# Mutating a nanobody against a virion protein

Target, a virion protein or one domain of it: MVELGYFSKTWVVDVTAASDVFANPGNGQTFMLRADRKIHIARSVDNNAEATTGDCLLLADEPASFAMEVGGSIAFILADGETDGKIFITQVN

Starting nanobody, numbered sequentially like the target: QVQLQESGGGLVQPGGSLRLSCAASGSIFLDTLVGWYRQVPGKERELVATILGDDDTHFADSARGRFTISRGNAKNTVYLQMNNLKPEDTAVYYCWSGRVDSGRRGTWGQGTQVTVSS

Predicted structure:
Amino acid sequence: MVELGYFSKTWVVDVTAASDVFANPGNGQTFMLRADRKIHIARSVDNNAEATTGDCLLLADEPASFAMEVGGSIAFILADGETDGKIFITQVN
Amino acid sequence: QVQLQESGGGLVQPGGSLRLSCAASGSIFLDTLVGWYRQVPGKERELVATILGDDDTHFADSARGRFTISRGNAKNTVYLQMNNLKPEDTAVYYCWSGRVDSGRRGTWGQGTQVTVSS
């Protein structure tokens, strides 16, 4: 279990029915993600990623950890039937 | 909408230096991530360096130790100083800018050619 005192920054990002991205602010970082809605996510090697409802599903309030590649991004979109919500992305040092 | 203009590319001999500039028109680089990427035809675009804010910088392994990235005094320009250039640095260099947390795709510049050839 990672101690929360090591987190350096959290971004709060809107998630809607339109795909959008969270861009890696640095090189080879680990992030924790939690959304307050069901969402789909996809990783990309650059900032052109698109998420679709065929991509990986994350349930509401279920945290996930991931690493982003250099120059990469994570794309996200609401799951079908969801209303607009928030994604909380925390950089883990 | 922000438009980005790269400049400073050209032909240089191995071991030489170039300074690339990325100038934003119509807005300020406040709270944005700015990155330099490069692309060789037929290959994926790859990150070279990023800057967030005034001094939060990161570099790809191929650039670390040879390249530096900085913002200009007016904060509408970002520079990539490239030293000790090698033939494998030959590529079209693109500037990209976007908010990390905006949830929107950023903006790409049109690119500037860098050619390192003896």

All structures and binding outcomes here are computed predictions, not assay measurements.

## 1. Arg104 to Thr

In the binder's CDR3, the backbone of Arg104 hydrogen-bonds to target Asp20. Does Thr here strengthen or weaken the predicted complex?

Result: It weakens it, and the starting sequence remains the working design. No reliable pose emerges. Thr could make the same backbone bond, so that contact does not explain the loss.

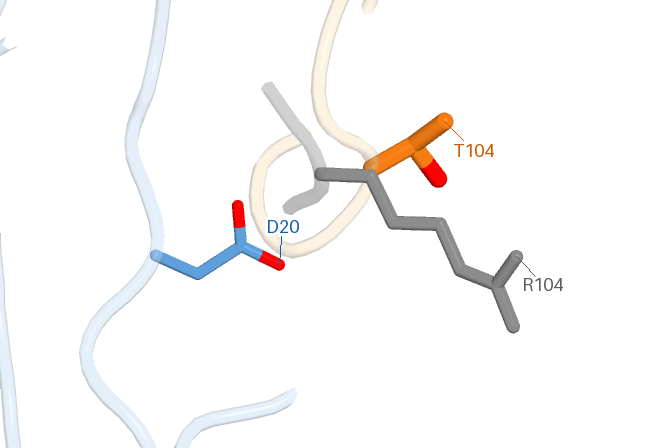
Arg104 to Thr, overlaid on the earlier pose near target Asp20, with the old side chain gray, the new orange and the target blue. Throughout, dashed lines are the polar contacts of just the one model drawn; the text follows the consensus of the predictions, so the two can differ.

## 2. Phe59 to Met, Gly103 to Tyr, Arg105 to Leu

Phe59 in CDR2 has no steady target contact. In CDR3, Gly103 grazes target Asp20 and Val21, and Arg105 grazes Asp20. How does this variant look for binding?

Result: Poor; predicted binding deteriorates. Its placement is uncertain. Tyr may crowd the target, or Leu may forfeit an attraction to Asp20.

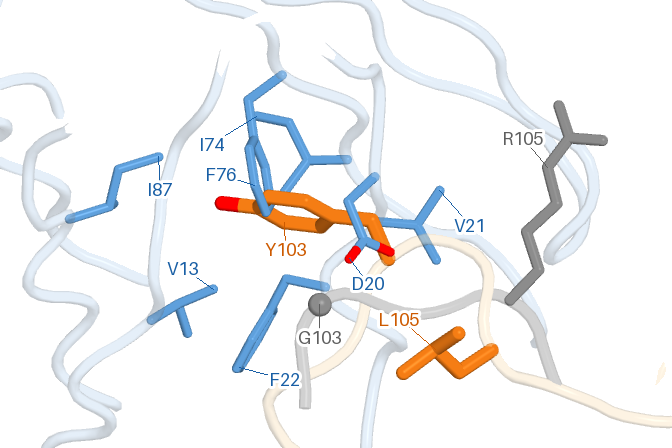
Gly103 to Tyr and Arg105 to Leu, overlaid on the earlier pose near target Asp20, Val21 and Phe22.

## 3. Thr50 to Phe, His58 to Glu, Trp96 to Ile

In CDR2, Thr50 brushes target Pro25, and His58 rests on target Gly26 and Asn27. Trp96 in CDR3 lies against target Asn47. Is complex formation favoured or disfavoured?

Result: Disfavoured, the prediction says. No clear pose is found. Losing two contacting rings may matter, though no single mutation can be blamed.

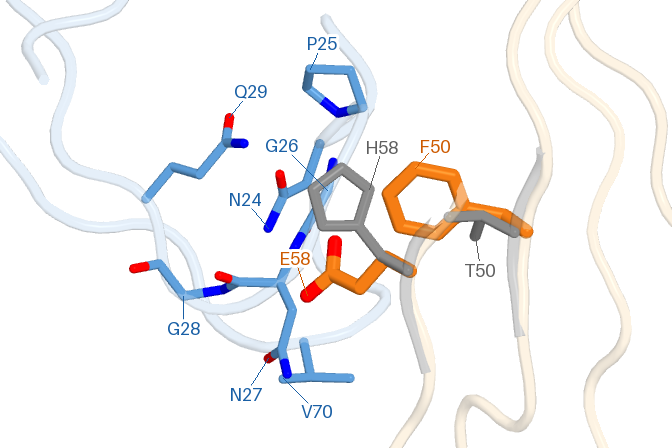
His58 to Glu and Thr50 to Phe, overlaid on the earlier pose near target Pro25, Gly26 and Asn27.

## 4. Leu33 to Trp, Trp96 to Gln, Gly103 to Asn

Leu33 in CDR1 touches target Pro25, Trp96 meets target Asn47, and Gly103 skims target Asp20 and Val21. Does the binder become less sticky?

Result: Yes, it is predicted to be less sticky. The model cannot place it confidently. Added bulk at 33 or 103, or the missing ring at 96, could be responsible.

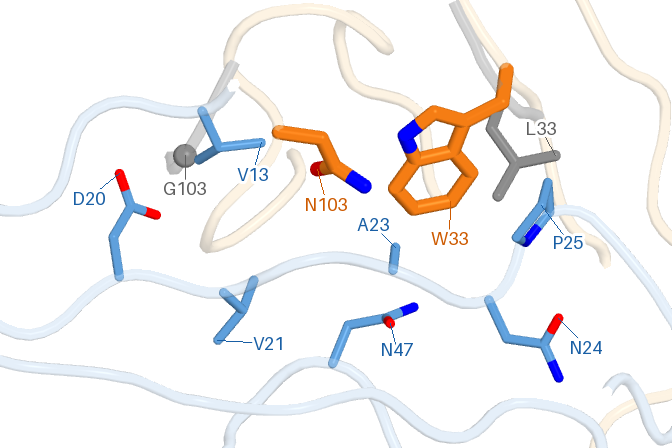
Gly103 to Asn and Leu33 to Trp, overlaid on the earlier pose near target Asp20, Val21 and Pro25.

## 5. Ser102 to Phe

Ser102 in CDR3 only just reaches target Asp20. Does the Phe variant show enhanced affinity over the working design?

Result: No, predicted affinity is diminished. The pose is unresolved. A small hydroxyl side chain probably suits this spot beside a carboxylate better than a large nonpolar ring.

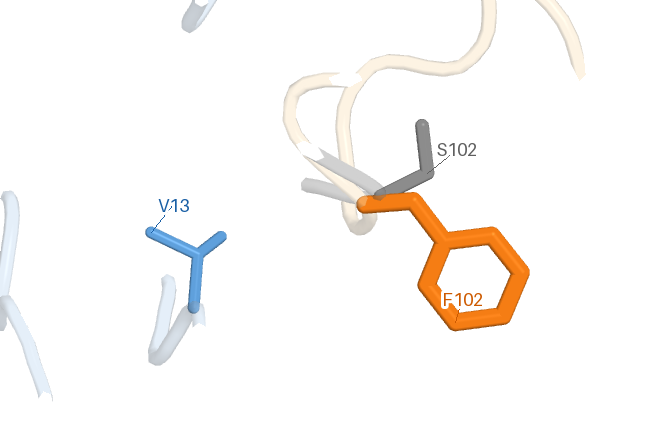
Ser102 to Phe, with target Val13.

## 6. Ile28 to Leu, Phe29 to Ser, Ser102 to Val

Ile28 and Phe29 in CDR1 make no lasting target contact, while Ser102 grazes target Asp20. Are these mutations expected to increase affinity?

Result: No; a decrease is expected, and the starting sequence still stands. No dependable pose appears. Val lacks Ser's hydroxyl, but the CDR1 mutations might also reshape their loop.

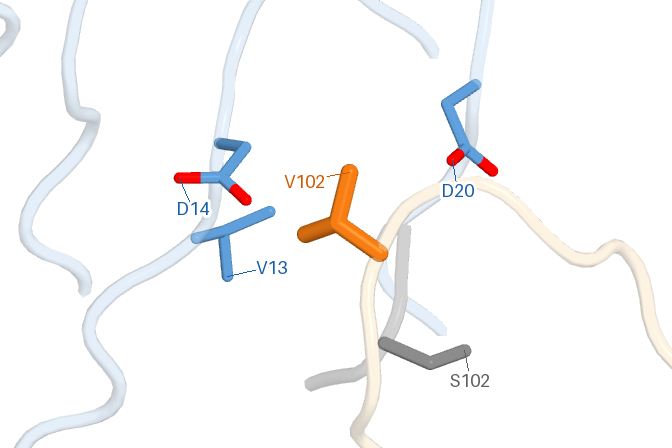
Ser102 to Val, overlaid on the earlier pose near target Val13, Asp14 and Asp20.

## 7. Leu52 to Tyr

Leu52 in CDR2 makes only glancing contact with target Pro25. Does Tyr strengthen or weaken the modelled complex?

Result: It strengthens it greatly, and this variant becomes the working design. Tyr52 packs against Pro25, plausibly because an aromatic face fits well on a proline ring. Elsewhere, binder Leu33 gains contact with target Ala23, Asp101 with target Val13, and the Gly103 backbone hydrogen-bonds to target Asp20.

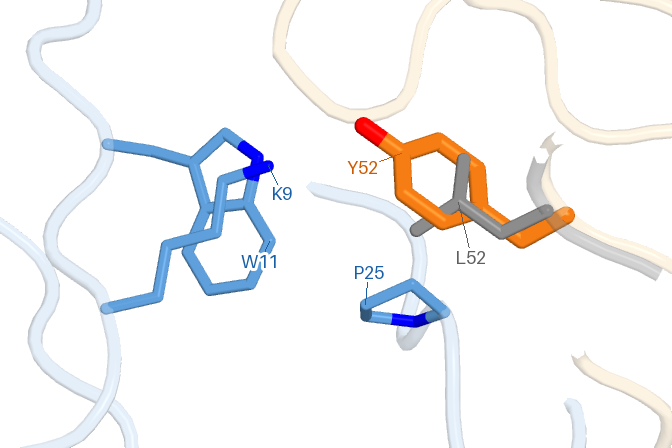
Leu52 to Tyr, with target Lys9, Trp11 and Pro25.

## 8. Val100 to Met

Val100 in CDR3 nestles against target Trp11, Phe22 and Pro25, and its backbone hydrogen-bonds to that of target Ala23. How does Met look for binding?

Result: Very poor; predicted binding deteriorates sharply. No convincing pose remains. Met is also hydrophobic, so shape probably matters: compact, β-branched Val may fit the patch better and favour an extended backbone.

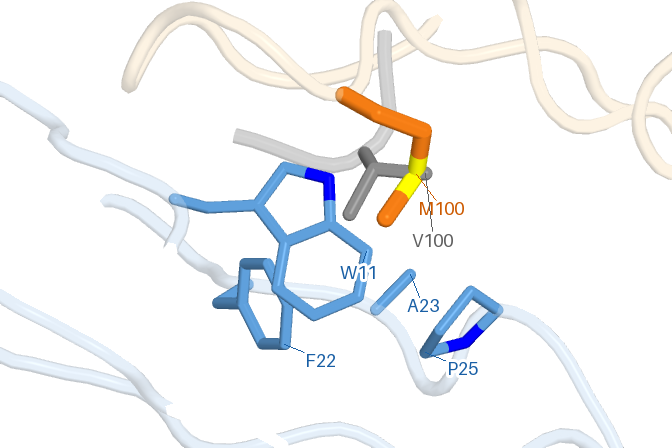
Val100 to Met, with target Trp11, Phe22, Ala23 and Pro25.

## 9. Leu30 to Ile, Asp101 to Glu, Gly103 to Ala

Leu30 in CDR1 has no steady target contact, and Asp101 in CDR3 leans on target Val13. The Gly103 backbone hydrogen-bonds to target Asp20 and the Val21 backbone. Is complex formation favoured or disfavoured?

Result: Favoured in the prediction, so all three mutations enter the working design. Ile30 still has no steady contact, and Glu101 keeps Val13. Ala103 retains the backbone bonds and adds packing on target Val21 and Asn47.

Binder Ser102 gains a backbone bond with Val21 but loses a hydrogen bond to Asp20, which now forms a salt bridge with binder Arg105. Leu33 loses target Ala23. Ala's methyl may fill a small gap, though its contribution is not isolated.

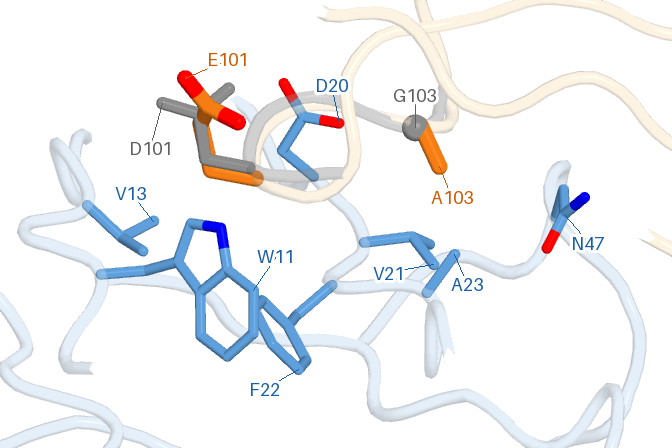
Gly103 to Ala and Asp101 to Glu, with target Val13, Asp20, Val21 and Asn47.

## 10. His58 to Asn, Val100 to Leu, Arg104 to Thr

His58 now packs on target Gly26, Asn27 and Val70 and hydrogen-bonds to the Asn27 backbone. Val100 sits on target Trp11, Phe22 and Pro25. Arg104 lies along target Asp20, Val21, Asn48 and Ala49, its side chain bonding to the backbones of Ser19, Asn48 and Ala49. Does the binder become less sticky?

Result: Yes, far less sticky by prediction. It has no trustworthy pose. Thr is probably too short for Arg's bonds, and the other mutations may add to the loss.

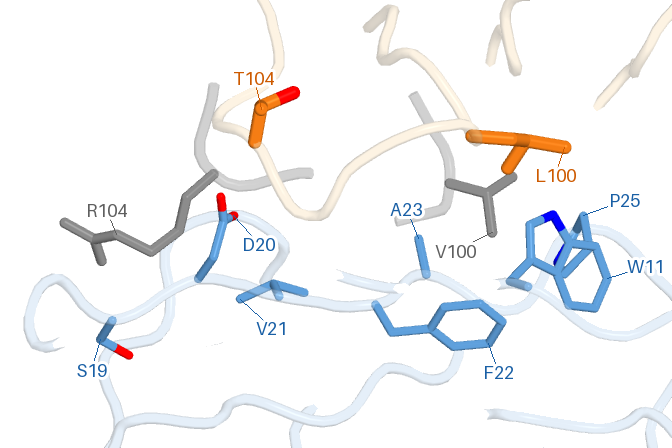
Arg104 to Thr and Val100 to Leu, overlaid on the earlier pose near target Trp11, Ser19, Asp20 and Phe22.

## 11. Arg104 to His

Besides its side-chain contacts, Arg104 uses its backbone to bond to target Asp20 and the Asn47 backbone. Does the His variant show enhanced affinity?

Result: No, computed affinity is diminished. His104 keeps the Asp20 bond and packs on Asp20, Val21 and Asn48, but loses the bonds to Ser19, Asn47, Asn48 and Ala49. It likely lacks the reach and multiple hydrogen-bond donors of Arg.

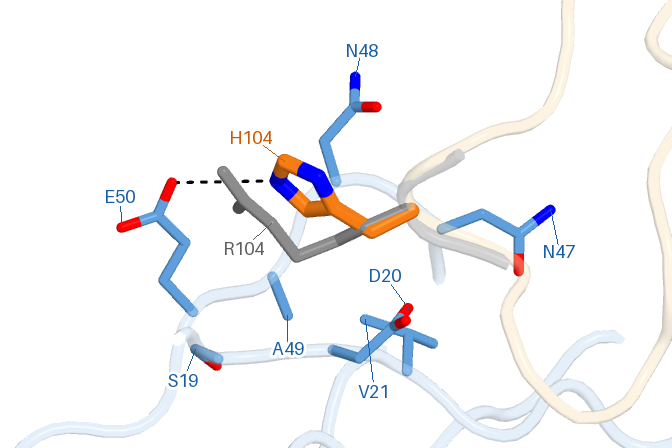
Arg104 to His, with target Ser19, Asp20, Asn48 and Ala49.

## 12. Phe59 to Leu, Ala103 to Phe, Arg104 to Asn

Phe59 brushes target Val70, Ala103 tucks against target Val21 and Asn47, and Arg104 links target Ser19 with Asn48 and Ala49. Is affinity expected to increase?

Result: No; a large decrease is expected. The binder cannot be placed reliably. Phe may overfill Ala's space while Asn falls short of Arg's partners.

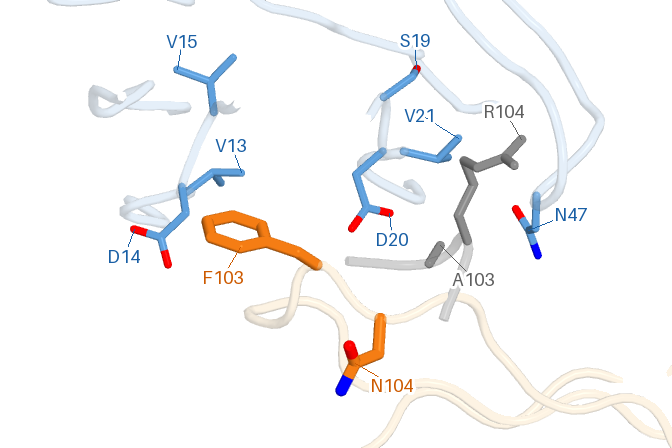
Arg104 to Asn and Ala103 to Phe, overlaid on the earlier pose near target Ser19, Asp20, Val21 and Asn47.

## 13. Leu33 to Pro, His58 to Phe, Arg104 to Tyr

Leu33 contacts target Pro25, His58 bonds to the target's Asn27 backbone, and Arg104 to the backbone around Ser19 and Asn48. Do these mutations strengthen or weaken the predicted complex?

Result: They weaken it severely. The pose is undetermined. Phe cannot supply His's hydrogen bond, Tyr is unlikely to replace Arg's, and Pro may distort the binder's backbone.

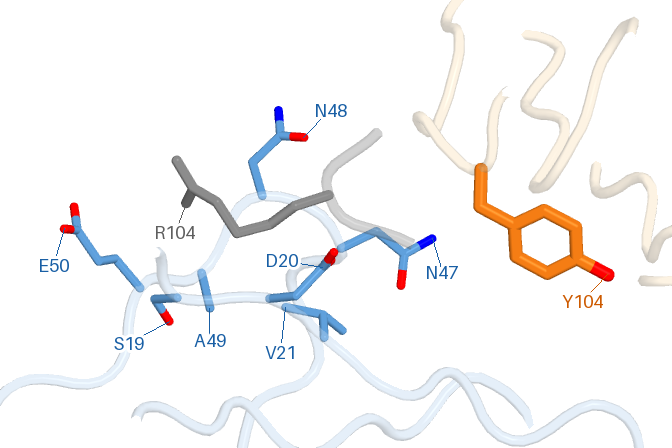
Arg104 to Tyr, overlaid on the earlier pose near target Ser19, Asp20, Asn48 and Ala49.

## 14. His58 to Trp

His58 fits against target Gly26, Asn27 and Val70, with its hydrogen bond to the Asn27 backbone. How does Trp look for binding?

Result: Very poor; modelled binding falls steeply. Trp58 still touches Asn27 and Val70 but loses Gly26 and the hydrogen bond. In the binder's framework, Tyr37 loses its bond to target Asn47, and Leu47 its contact with target Gly71. The larger ring may push this face out of position.

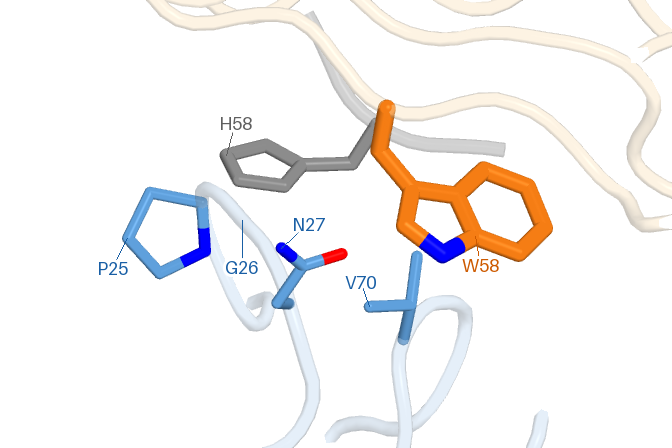
His58 to Trp, with target Pro25, Gly26, Asn27 and Val70.

## 15. Trp96 to Gly

Trp96 lays its side chain against target Asn47. Is complex formation favoured or disfavoured by Gly?

Result: Strongly disfavoured in the model. No confident placement survives. Gly removes the packing surface and may loosen the base of CDR3.

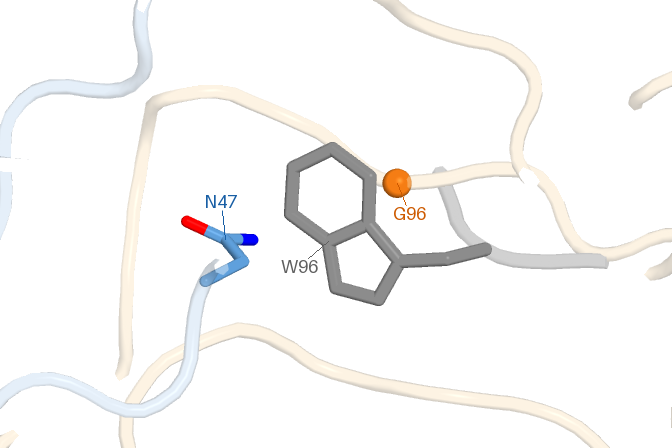
Trp96 to Gly, with target Asn47.

## 16. His58 to Phe, Val100 to Leu, Glu101 to Asp

His58 bonds to target Asn27, Val100 occupies the patch around target Trp11 and Phe22, and Glu101 rests on target Val13. Does the binder become less sticky?

Result: Yes, it is predicted to be much less sticky. Its pose is unclear. Asp101 also touched Val13 in an earlier working design, so the mutations at 58 and 100 are likelier causes.

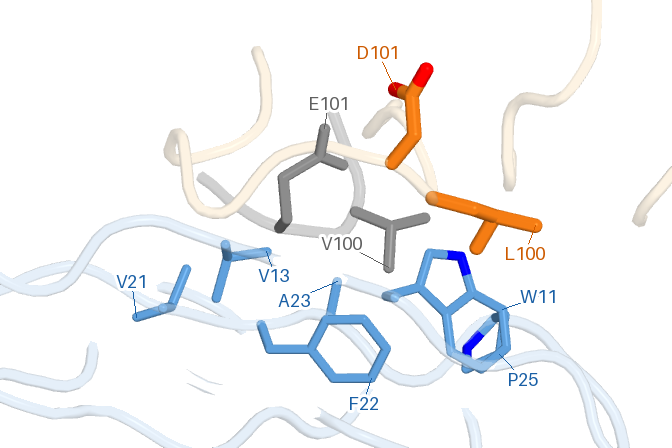
Val100 to Leu and Glu101 to Asp, with target Trp11, Val13, Phe22 and Pro25.

## 17. Ser102 to Asp

Ser102 pairs its backbone with that of target Val21. Does the Asp variant show enhanced affinity?

Result: No, predicted affinity is greatly diminished, and the working design stays. No credible pose is found. Target Asp20 may repel the new charge. Since Phe also fares worse, this site probably prefers a small, neutral side chain.

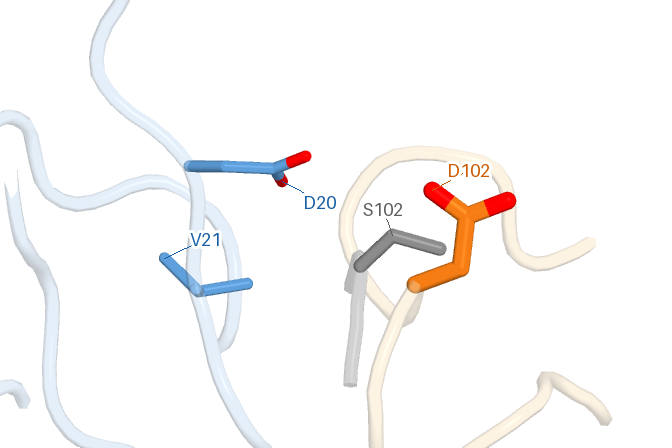
Ser102 to Asp, with target Asp20 and Val21.

## What this target wants from a binder

The best design overall is variant 9, carrying Leu30 to Ile, Leu52 to Tyr, Asp101 to Glu and Gly103 to Ala. Its predicted binding is far better than the start's, with moderate confidence in the interface.

Final sequence: QVQLQESGGGLVQPGGSLRLSCAASGSIFIDTLVGWYRQVPGKERELVATIYGDDDTHFADSARGRFTISRGNAKNTVYLQMNNLKPEDTAVYYCWSGRVESARRGTWGQGTQVTVSS

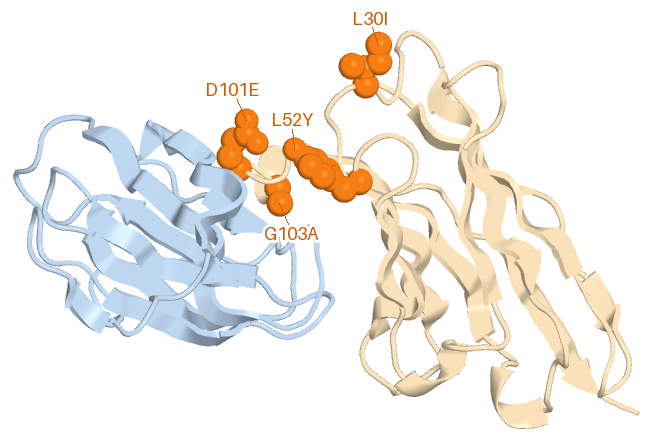
The final complex, target pale blue and binder pale orange, with side chains that differ from the start as orange spheres.

The predictions favour a CDR3 that pairs its backbone with target Val21 and Ala23. Along it, they favour compact Val100 on the target's hydrophobic patch, small residues at 102 and 103, Arg104 reaching the target's backbone, and Arg105 beside target Asp20, although Arg105 is never tested alone.

Around target Pro25, they favour aromatic Tyr52, the clearest single gain, alongside Leu33. His58 offers a modest ring that hydrogen-bonds to target Asn27, and Trp96 a broad surface for target Asn47. Framework Tyr37 and Leu47 also contact the target but are never mutated.

The predictions argue against longer side chains at 100, bulk or negative charge at 102, and replacing His58, Trp96 or Arg104. Large residues at 103 also look unfavourable, though they appear only alongside other mutations.